Researcher: The target is a bacterial GIY-YIG domain-containing protein: MQAYVYIMASAPYGTLYTGVTTNLKQRVWQHKSKIDLSCFTARYEVLNLVYYETSQSIQSAIKREKQLKRWRRRWKIELIEKMNLDWRDLYSSI

The starting design is an antibody Fv: VH: QVQLVESGGNVVQPGRSLRLSCTASGFTFSDHYMHWVRQAPDKGLEWVAIIYLFESNKFYADSVKGRFTISRDNSKDTLYLQMNSLRAEDTAVYYCAKENFGGDGSYAMDVWGQGTTVTVSS VL: DIQMTQSPSTLSASVGDRVTITCRASQSIRNYLAWYQQKPGKAPKLLIYKAKNLASGVPSRFSGSGSGTEFTLTISGLQPDDFATYYCQQDGIKYTFGQGTKVEIK

In silico complex, binder last:
């Protein structure tokens, strides 16, 4: 079963949100559609998918997501830029 | 001490397959991105592949895409390179390398193995 | 893909000289640039990461500069131990190396 650890951004070098899901396309669509207006990404317009990793295990993905949430902001920015130097919204490519 | 040891290099004919291994010690292998880099005789360094923390997060140089597969077994602290449909231009010393992770994030290849030699000839 | 071009391909220098090696990226890579040293028959060794930062255990006579598309590695006061080939590398997706610069001691 595939799981995804991902990072959303409001803009290049903007507000970041780290999440985990088993359905990346659906989850990012939910963020973009602001289905839950009380959630962080809707409240702060954090709507662009800028990074993701795919895991074979939801347990491993959850562990990785917790690790990334504790990372310094600068480390997350560098991680994003290794995969996505131009901060493109990856949603159309998934 | 941090150490990487490659093995599995051999002399093989074109079209054949070979599997390289790289055994890690002295660090938490499962926390680091890992690379393969090769160097043909009297040539420069050529990056081959990277694997992130999970099996599904792999990227390859165009020259090997579709023929080589990078993989890892975190329970054995071992990195692999499966090389299929080998060609003469794949002849090289193959290095495994650990991506550094520290106070400045994840960057560069700070520890390298000594290499294993693959020769593809008729 | 981002191409990395080094110059010169080979240089000869004397002990004590100041040596400069240049690396050009075909498009901006910000500061995501590493430098490596390789001696004959040995694995490469990391010298510089993120364009300017000295790796652990590397002598202070080595320094890196640049950002964007133009980068330099400088050896101030060349030593006999510095005879080697030097590679720049774009440190990101595809991880492209330059073709190398061989430094020969006169």
């Amino acid at each position: 079963m595939q799981a995804y650890v991902y990072i959303m951004a409001s803009a290049p070098y903007g507000t970041l949100y780290t999440g985990v899901t088993t359905n990346l396309k659906q989850r990012v669509w939910q963020h973009k559609s602001k289905i839950d207006l009380s959630c962080f990404t809707a409240r702060y317009e954090v709507l662009n998918l800028v990074y993701y990793e795919t895991s074979q295990s939801i347990q491993s993905a959850i562990k990785r997501e917790k690790q990334l949430k504790r990372w310094r902001r600068r480390w997350k920015i560098e991680l994003i830029e290794k995969m996505n130097l131009d901060w493109r919204d990856l949603y159309s490519s998934i | 001490q941090v150490q990487l040891v490659e093995s599995g290099g051999n002399v093989v004919q074109p079209g054949r397959s070979l599997r390289l291994s790289c055994t890690a010690s002295g660090f938490t292998f499962s926390d680091h991105y890992m690379h393969w880099v090769r160097q043909a005789p009297d040539k420069g360094l050529e990056w081959v592949a990277i694997i992130y923390l999970f099996e599904s997060n792999k990227f390859y140089a165009d020259s090997v895409k579709g023929r080589f597969t990078i993989s890892r077994d975190n329970s054995k602290d071992t990195l692999y390179l499966q090389m299929n449909s080998l060609r003469a231009e794949d002849t090289a010393v193959y290095y495994c390398a650990k991506e550094n992770f520290g106070g400045d994030g994840s960057y560069a290849m700070d520890v390298w193995g000594q290499g294993t030699t693959v020769t593809v000839s008729s | 893909d981002i191409q990395m071009t080094q110059s010169p391909s080979t240089l000869s220098a004397s002990v004590g000289d100041r040596v400069t090696i240049t690396c050009r990226a075909s498009q901006s890579i910000r500061n995501y640039l590493a430098w490596y040293q390789q001696k004959p028959g040995k694995a490469p060794k990391l010298l510089i990461y993120k364009a300017k930062n000295l790796a652990s255990g590397v002598p202070s006579r080595f320094s890196g500069s640049g950002s964007g598309t133009e980068f330099t590695l400088t050896i101030s006061g060349l030593q006999p131990d510095d005879f080697a080939t030097y590679y720049c590398q774009q440190d990101g997706i595809k991880y492209t190396f330059g073709q190398g610069t061989k430094v020969e001691i006169k």

With heavy chain (HC) and light chain (LC) each numbered sequentially, how does it sit?

Modeller: All structures and binding outcomes here are computed, with no experiment behind them. HC CDR2 lies along the target's Y51 to S55 strand and reaches S60 and R64. HC CDR3 meets the target's W71, R74 and W75, while the LC covers Y13, E78, E81 and L85. HC E99 and LC D91 both form salt bridges with target K82.

Researcher: HC Y52, in CDR2, rests against target Y51 and E53. Describe the predicted binding consequence of HC Y52->N.

Modeller: Decline. The drop is large, and no reliable pose emerges. Asparagine probably cannot replace the ring's broad contact with the strand.

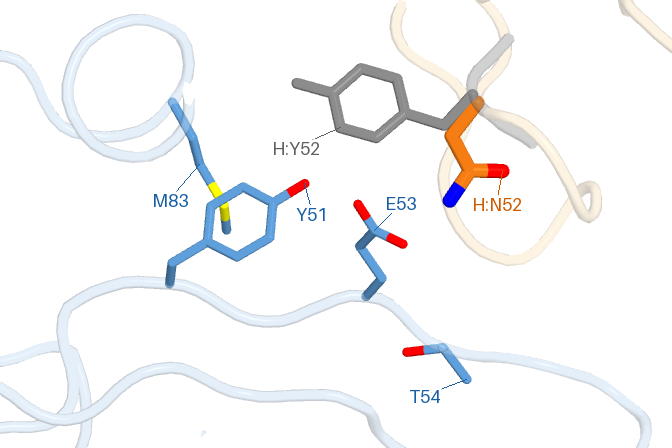
HC Y52->N is laid onto the earlier pose near target Y51, E53, T54 and M83, with the old side chain gray, the new orange and the target's residues blue. Throughout, dashed lines are the polar contacts of just the one model drawn; the text goes by what most predictions agree on, which may be fewer bonds.

Researcher: HC G102, in CDR3, only grazes target W75. Is predicted binding impaired by HC G102->T?

Modeller: Yes, impaired, and the pose becomes uncertain. The loop may need a backbone shape that glycine allows and branched threonine resists.

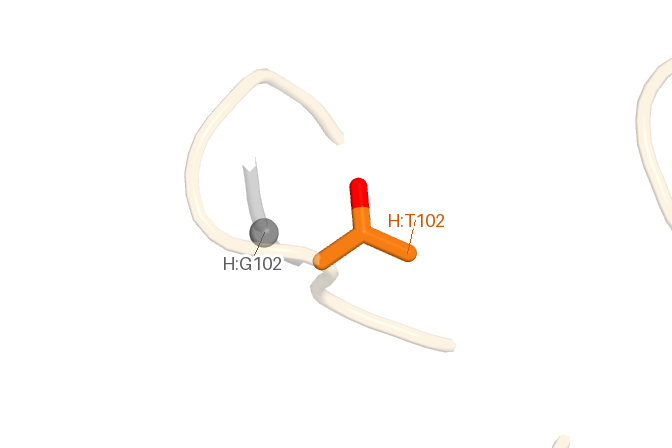
HC G102->T is shown with no target residue close enough to draw.

Researcher: LC Y95, in CDR3, brushes target K82. State how LC Y95->E alters the modelled interaction.

Modeller: It leaves it essentially unaltered. Glutamate forms a salt bridge with K82, but that lysine already has two acidic partners, so another may add little. Tyrosine stays.

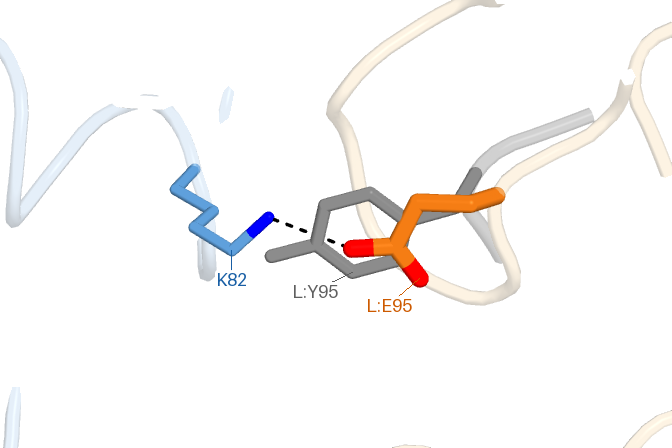
LC Y95->E is shown beside target K82.

Researcher: HC F54, in CDR2, lies across target T54, S55, S60 and R64. Characterise the expected effect of HC F54->S on binding.

Modeller: Neutral: predicted binding hardly changes. Serine makes no lasting contact, but HC F101 gains target L79 and HC Y107 gains target E78, which may compensate. The starting design remains the working design.

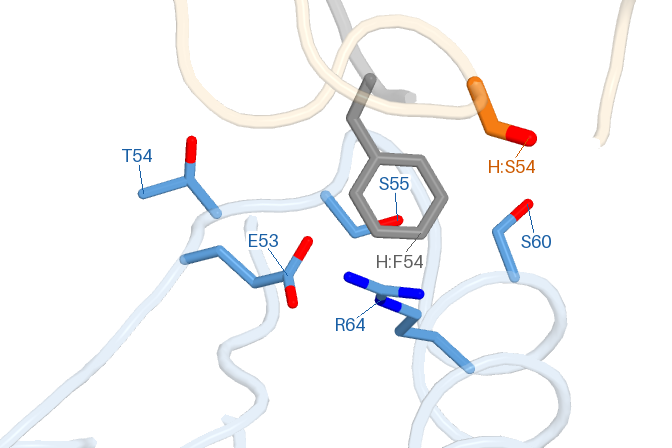
HC F54->S is shown with target E53, T54, S55, S60 and R64.

Researcher: HC N57, also in CDR2, touches target E53 and T54 and hydrogen-bonds to the T54 backbone. What is predicted for HC N57->S?

Modeller: Decline. It is steep, leaving no trustworthy pose. Serine is probably too short to reproduce the amide's hold on the strand.

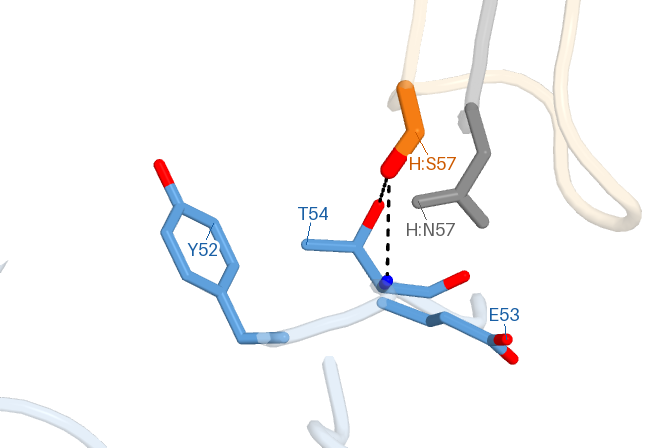
HC N57->S is shown with target Y52, E53 and T54.

Researcher: HC D104, in CDR3, forms a salt bridge with target R74. Does HC D104->M impair predicted binding?

Modeller: Not at all; it's greatly enhanced. Methionine settles against target W75, and HC S56 gains a hydrogen bond to target Q56. Covering the indole with a flexible, nonpolar side chain plausibly outweighs a salt bridge that competes with water. This variant becomes the working design.

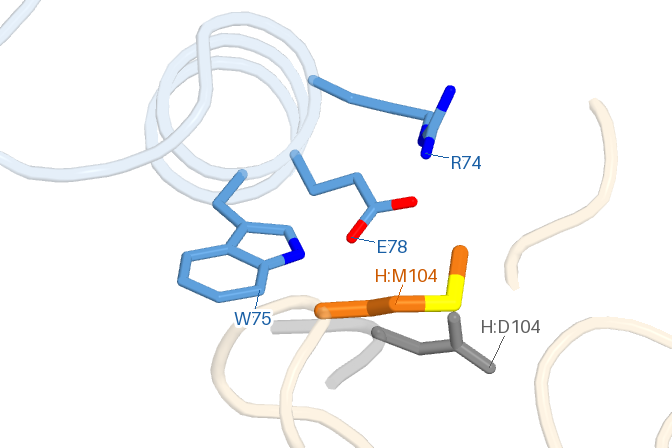
HC D104->M is shown with target R74, W75 and E78.

Researcher: HC F54 now touches target E53 as well as T54, S55, S60 and R64. How does HC F54->L alter the modelled interaction?

Modeller: It is diminished. Leucine keeps all those contacts except E53, while hydrogen bonds from HC Y33 to target E53 and HC S56 to target Q56 disappear. The contacts don't explain why serine is tolerated and leucine is not, though their backgrounds differ. Phenylalanine stays.

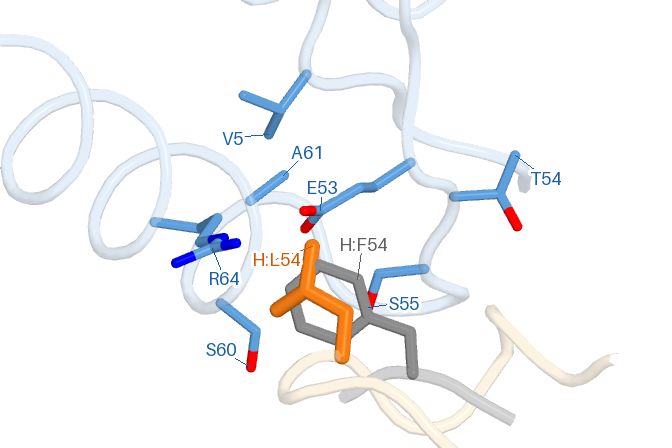
HC F54->L is shown with target E53, T54, S55, S60 and R64, among others.

Researcher: HC G105, in CDR3, makes glancing contact with target W75. Characterise the effect of HC G105->L.

Modeller: Unfavourable: predicted binding suffers. Leucine reaches target W71, W75, E78 and L79, but HC Y33 loses target L79 and LC Y95 loses target M83. The added bulk may displace its neighbours, so glycine stays.

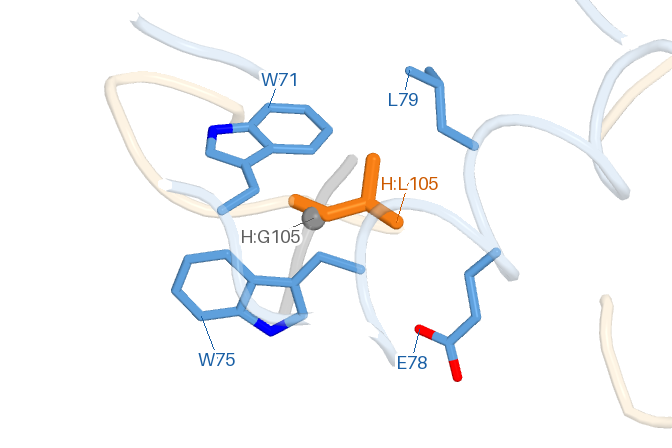
HC G105->L is shown with target W71, W75, E78 and L79.

Researcher: HC A108, in CDR3, is just within reach of target K82. Give a verdict on the predicted consequence of HC A108->W.

Modeller: Decline. The loss is severe, and the complex cannot be placed with confidence. Tryptophan may crowd the base of the loop.

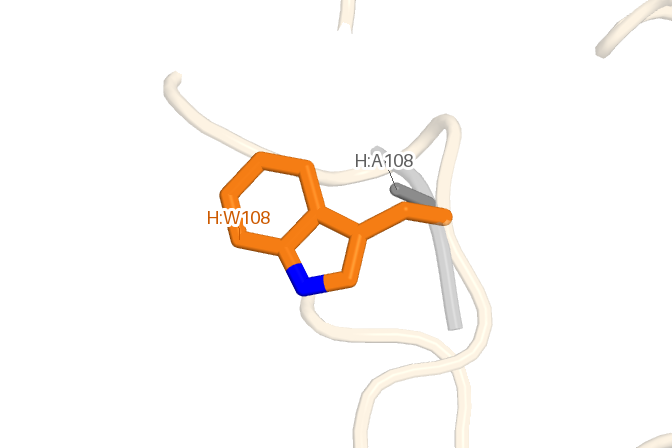
HC A108->W is shown with no target residue near enough to appear.

Researcher: HC Y107, in CDR3, skims target K82. LC R30, in CDR1, forms a salt bridge with target E81, hydrogen-bonds to Y13 and the L85 backbone, and leans on L85. Is predicted binding impaired by HC Y107->W/LC R30->K?

Modeller: No, it's enhanced. Tryptophan hydrogen-bonds to target E78 and lies against E78, L79 and K82. Lysine preserves arginine's contacts and also rests against E81, while several binder contacts with target M83 lapse. The larger ring may help, but neither substitution appears alone, so neither can take the credit. Both enter the working design.

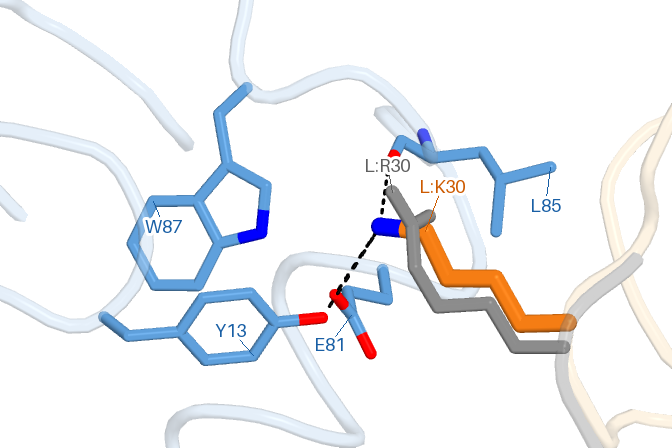
LC R30->K is shown with target Y13, E81, L85 and W87.

Researcher: LC D91, in CDR3, has its salt bridge with target K82. State how LC D91->S alters the modelled interaction.

Modeller: It is greatly diminished. Serine scarcely reaches K82, and HC Y33 loses target L79. Removing a negative charge beside the lysine is the likely cost, and aspartate stays.

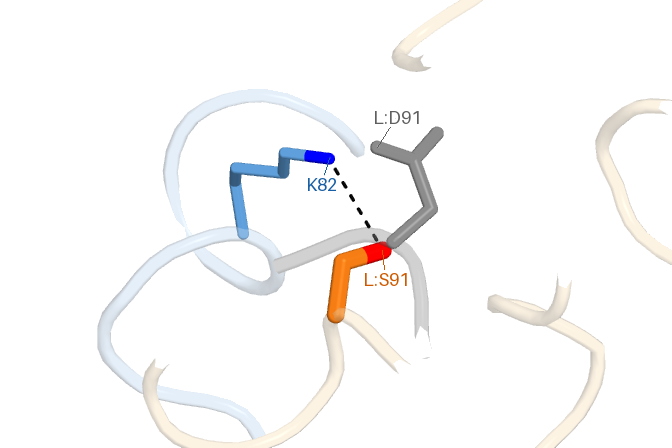
LC D91->S is shown beside target K82.

Researcher: HC Y52 now rests only against target Y51. Characterise the effect of HC Y52->V.

Modeller: Strongly unfavourable: predicted binding falls sharply. Valine holds no stable contact, although its CDR2 neighbours gain some. Given the asparagine result, neither a small polar nor a small nonpolar side chain seems to replace the ring.

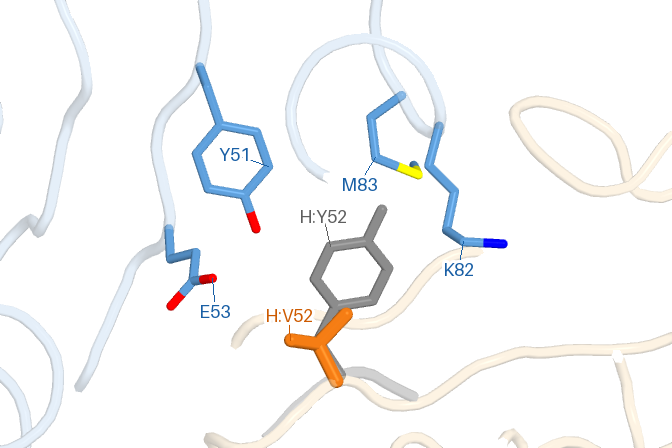
HC Y52->V is shown with target Y51, E53, K82 and M83.

Researcher: HC F101, in CDR3, contacts target W71 and L79, and LC D91 pairs with target K82. What binding change is predicted for HC F101->V/LC D91->E?

Modeller: None. Valine keeps only W71, and glutamate loses the salt bridge, yet the variant fares about the same. Retained negative charge might explain why glutamate does better than serine, but the paired substitution clouds that inference. Neither is kept.

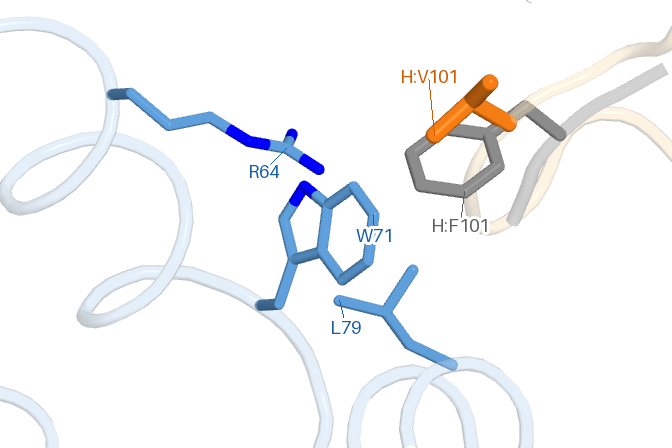
HC F101->V is shown with target R64, W71 and L79.

Researcher: With HC Y52 still against target Y51, does HC Y52->F impair predicted binding?

Modeller: No, it's preserved at about the same level. Phenylalanine keeps Y51 and adds target M83, suggesting that the ring matters and the hydroxyl is dispensable. The working design is unchanged.

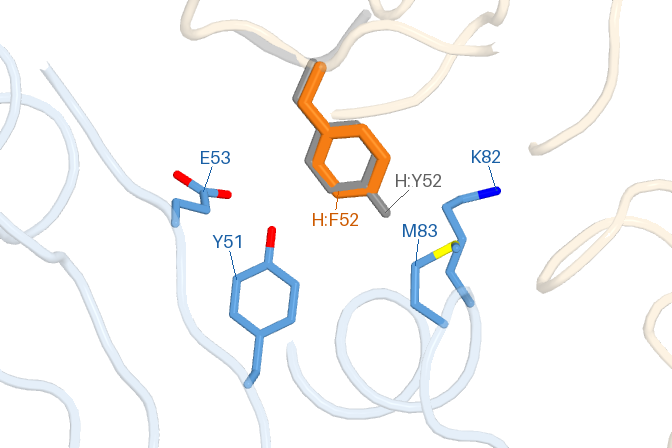
HC Y52->F is shown with target Y51, E53, K82 and M83.

Researcher: From that same tyrosine beside target Y51, how does HC Y52->W alter the modelled interaction?

Modeller: It is enhanced. Tryptophan spans target Y51, E53 and M83, and HC F59 also meets M83, although HC Y33 loses target R64 and L79. The broader ring probably bridges strand and helix better. This substitution is kept.

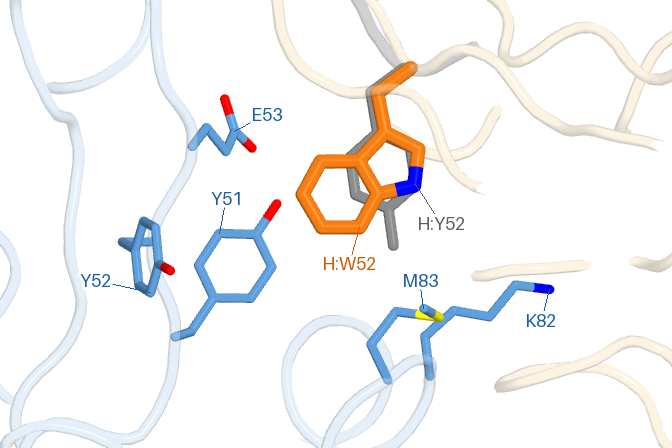
HC Y52->W is shown with target Y51, Y52, E53, K82 and M83.

Researcher: Which design is best overall?

Modeller: The one carrying HC Y52->W/D104->M/Y107->W and LC R30->K. Its interface is modelled confidently and predicted to be far better than the start's: VH: QVQLVESGGNVVQPGRSLRLSCTASGFTFSDHYMHWVRQAPDKGLEWVAIIWLFESNKFYADSVKGRFTISRDNSKDTLYLQMNSLRAEDTAVYYCAKENFGGMGSWAMDVWGQGTTVTVSS VL: DIQMTQSPSTLSASVGDRVTITCRASQSIKNYLAWYQQKPGKAPKLLIYKAKNLASGVPSRFSGSGSGTEFTLTISGLQPDDFATYYCQQDGIKYTFGQGTKVEIK

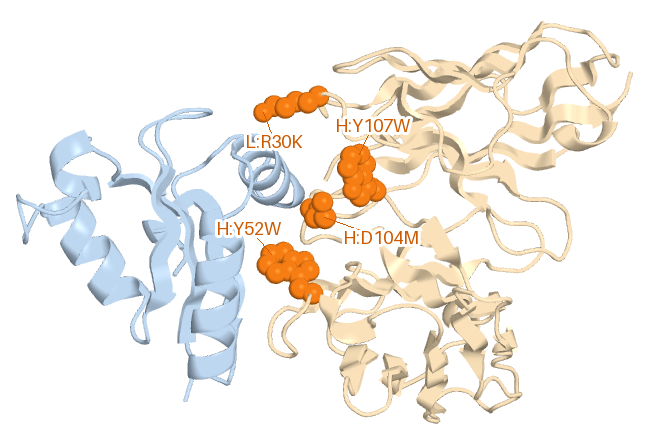
The whole final complex is shown with the target pale blue, the binder pale orange and the changed side chains as orange spheres.

Researcher: What does this target want from a binder?

Modeller: The predictions favour a large aromatic at HC 52 against target Y51, E53 and M83, asparagine at HC 57 for the target's T54 backbone, and nonpolar methionine at HC 104 against target W75. Target K82 suits acidic partners at HC 99 and LC 91, with no evident gain from another. Tryptophan at HC 107 and lysine at LC 30, the latter facing target E81, are supported only together.

They disfavour smaller side chains at HC 52 or 57, leucine at HC 54, serine at LC 91, and added bulk at HC G102, G105 or A108, even where it brings new contacts.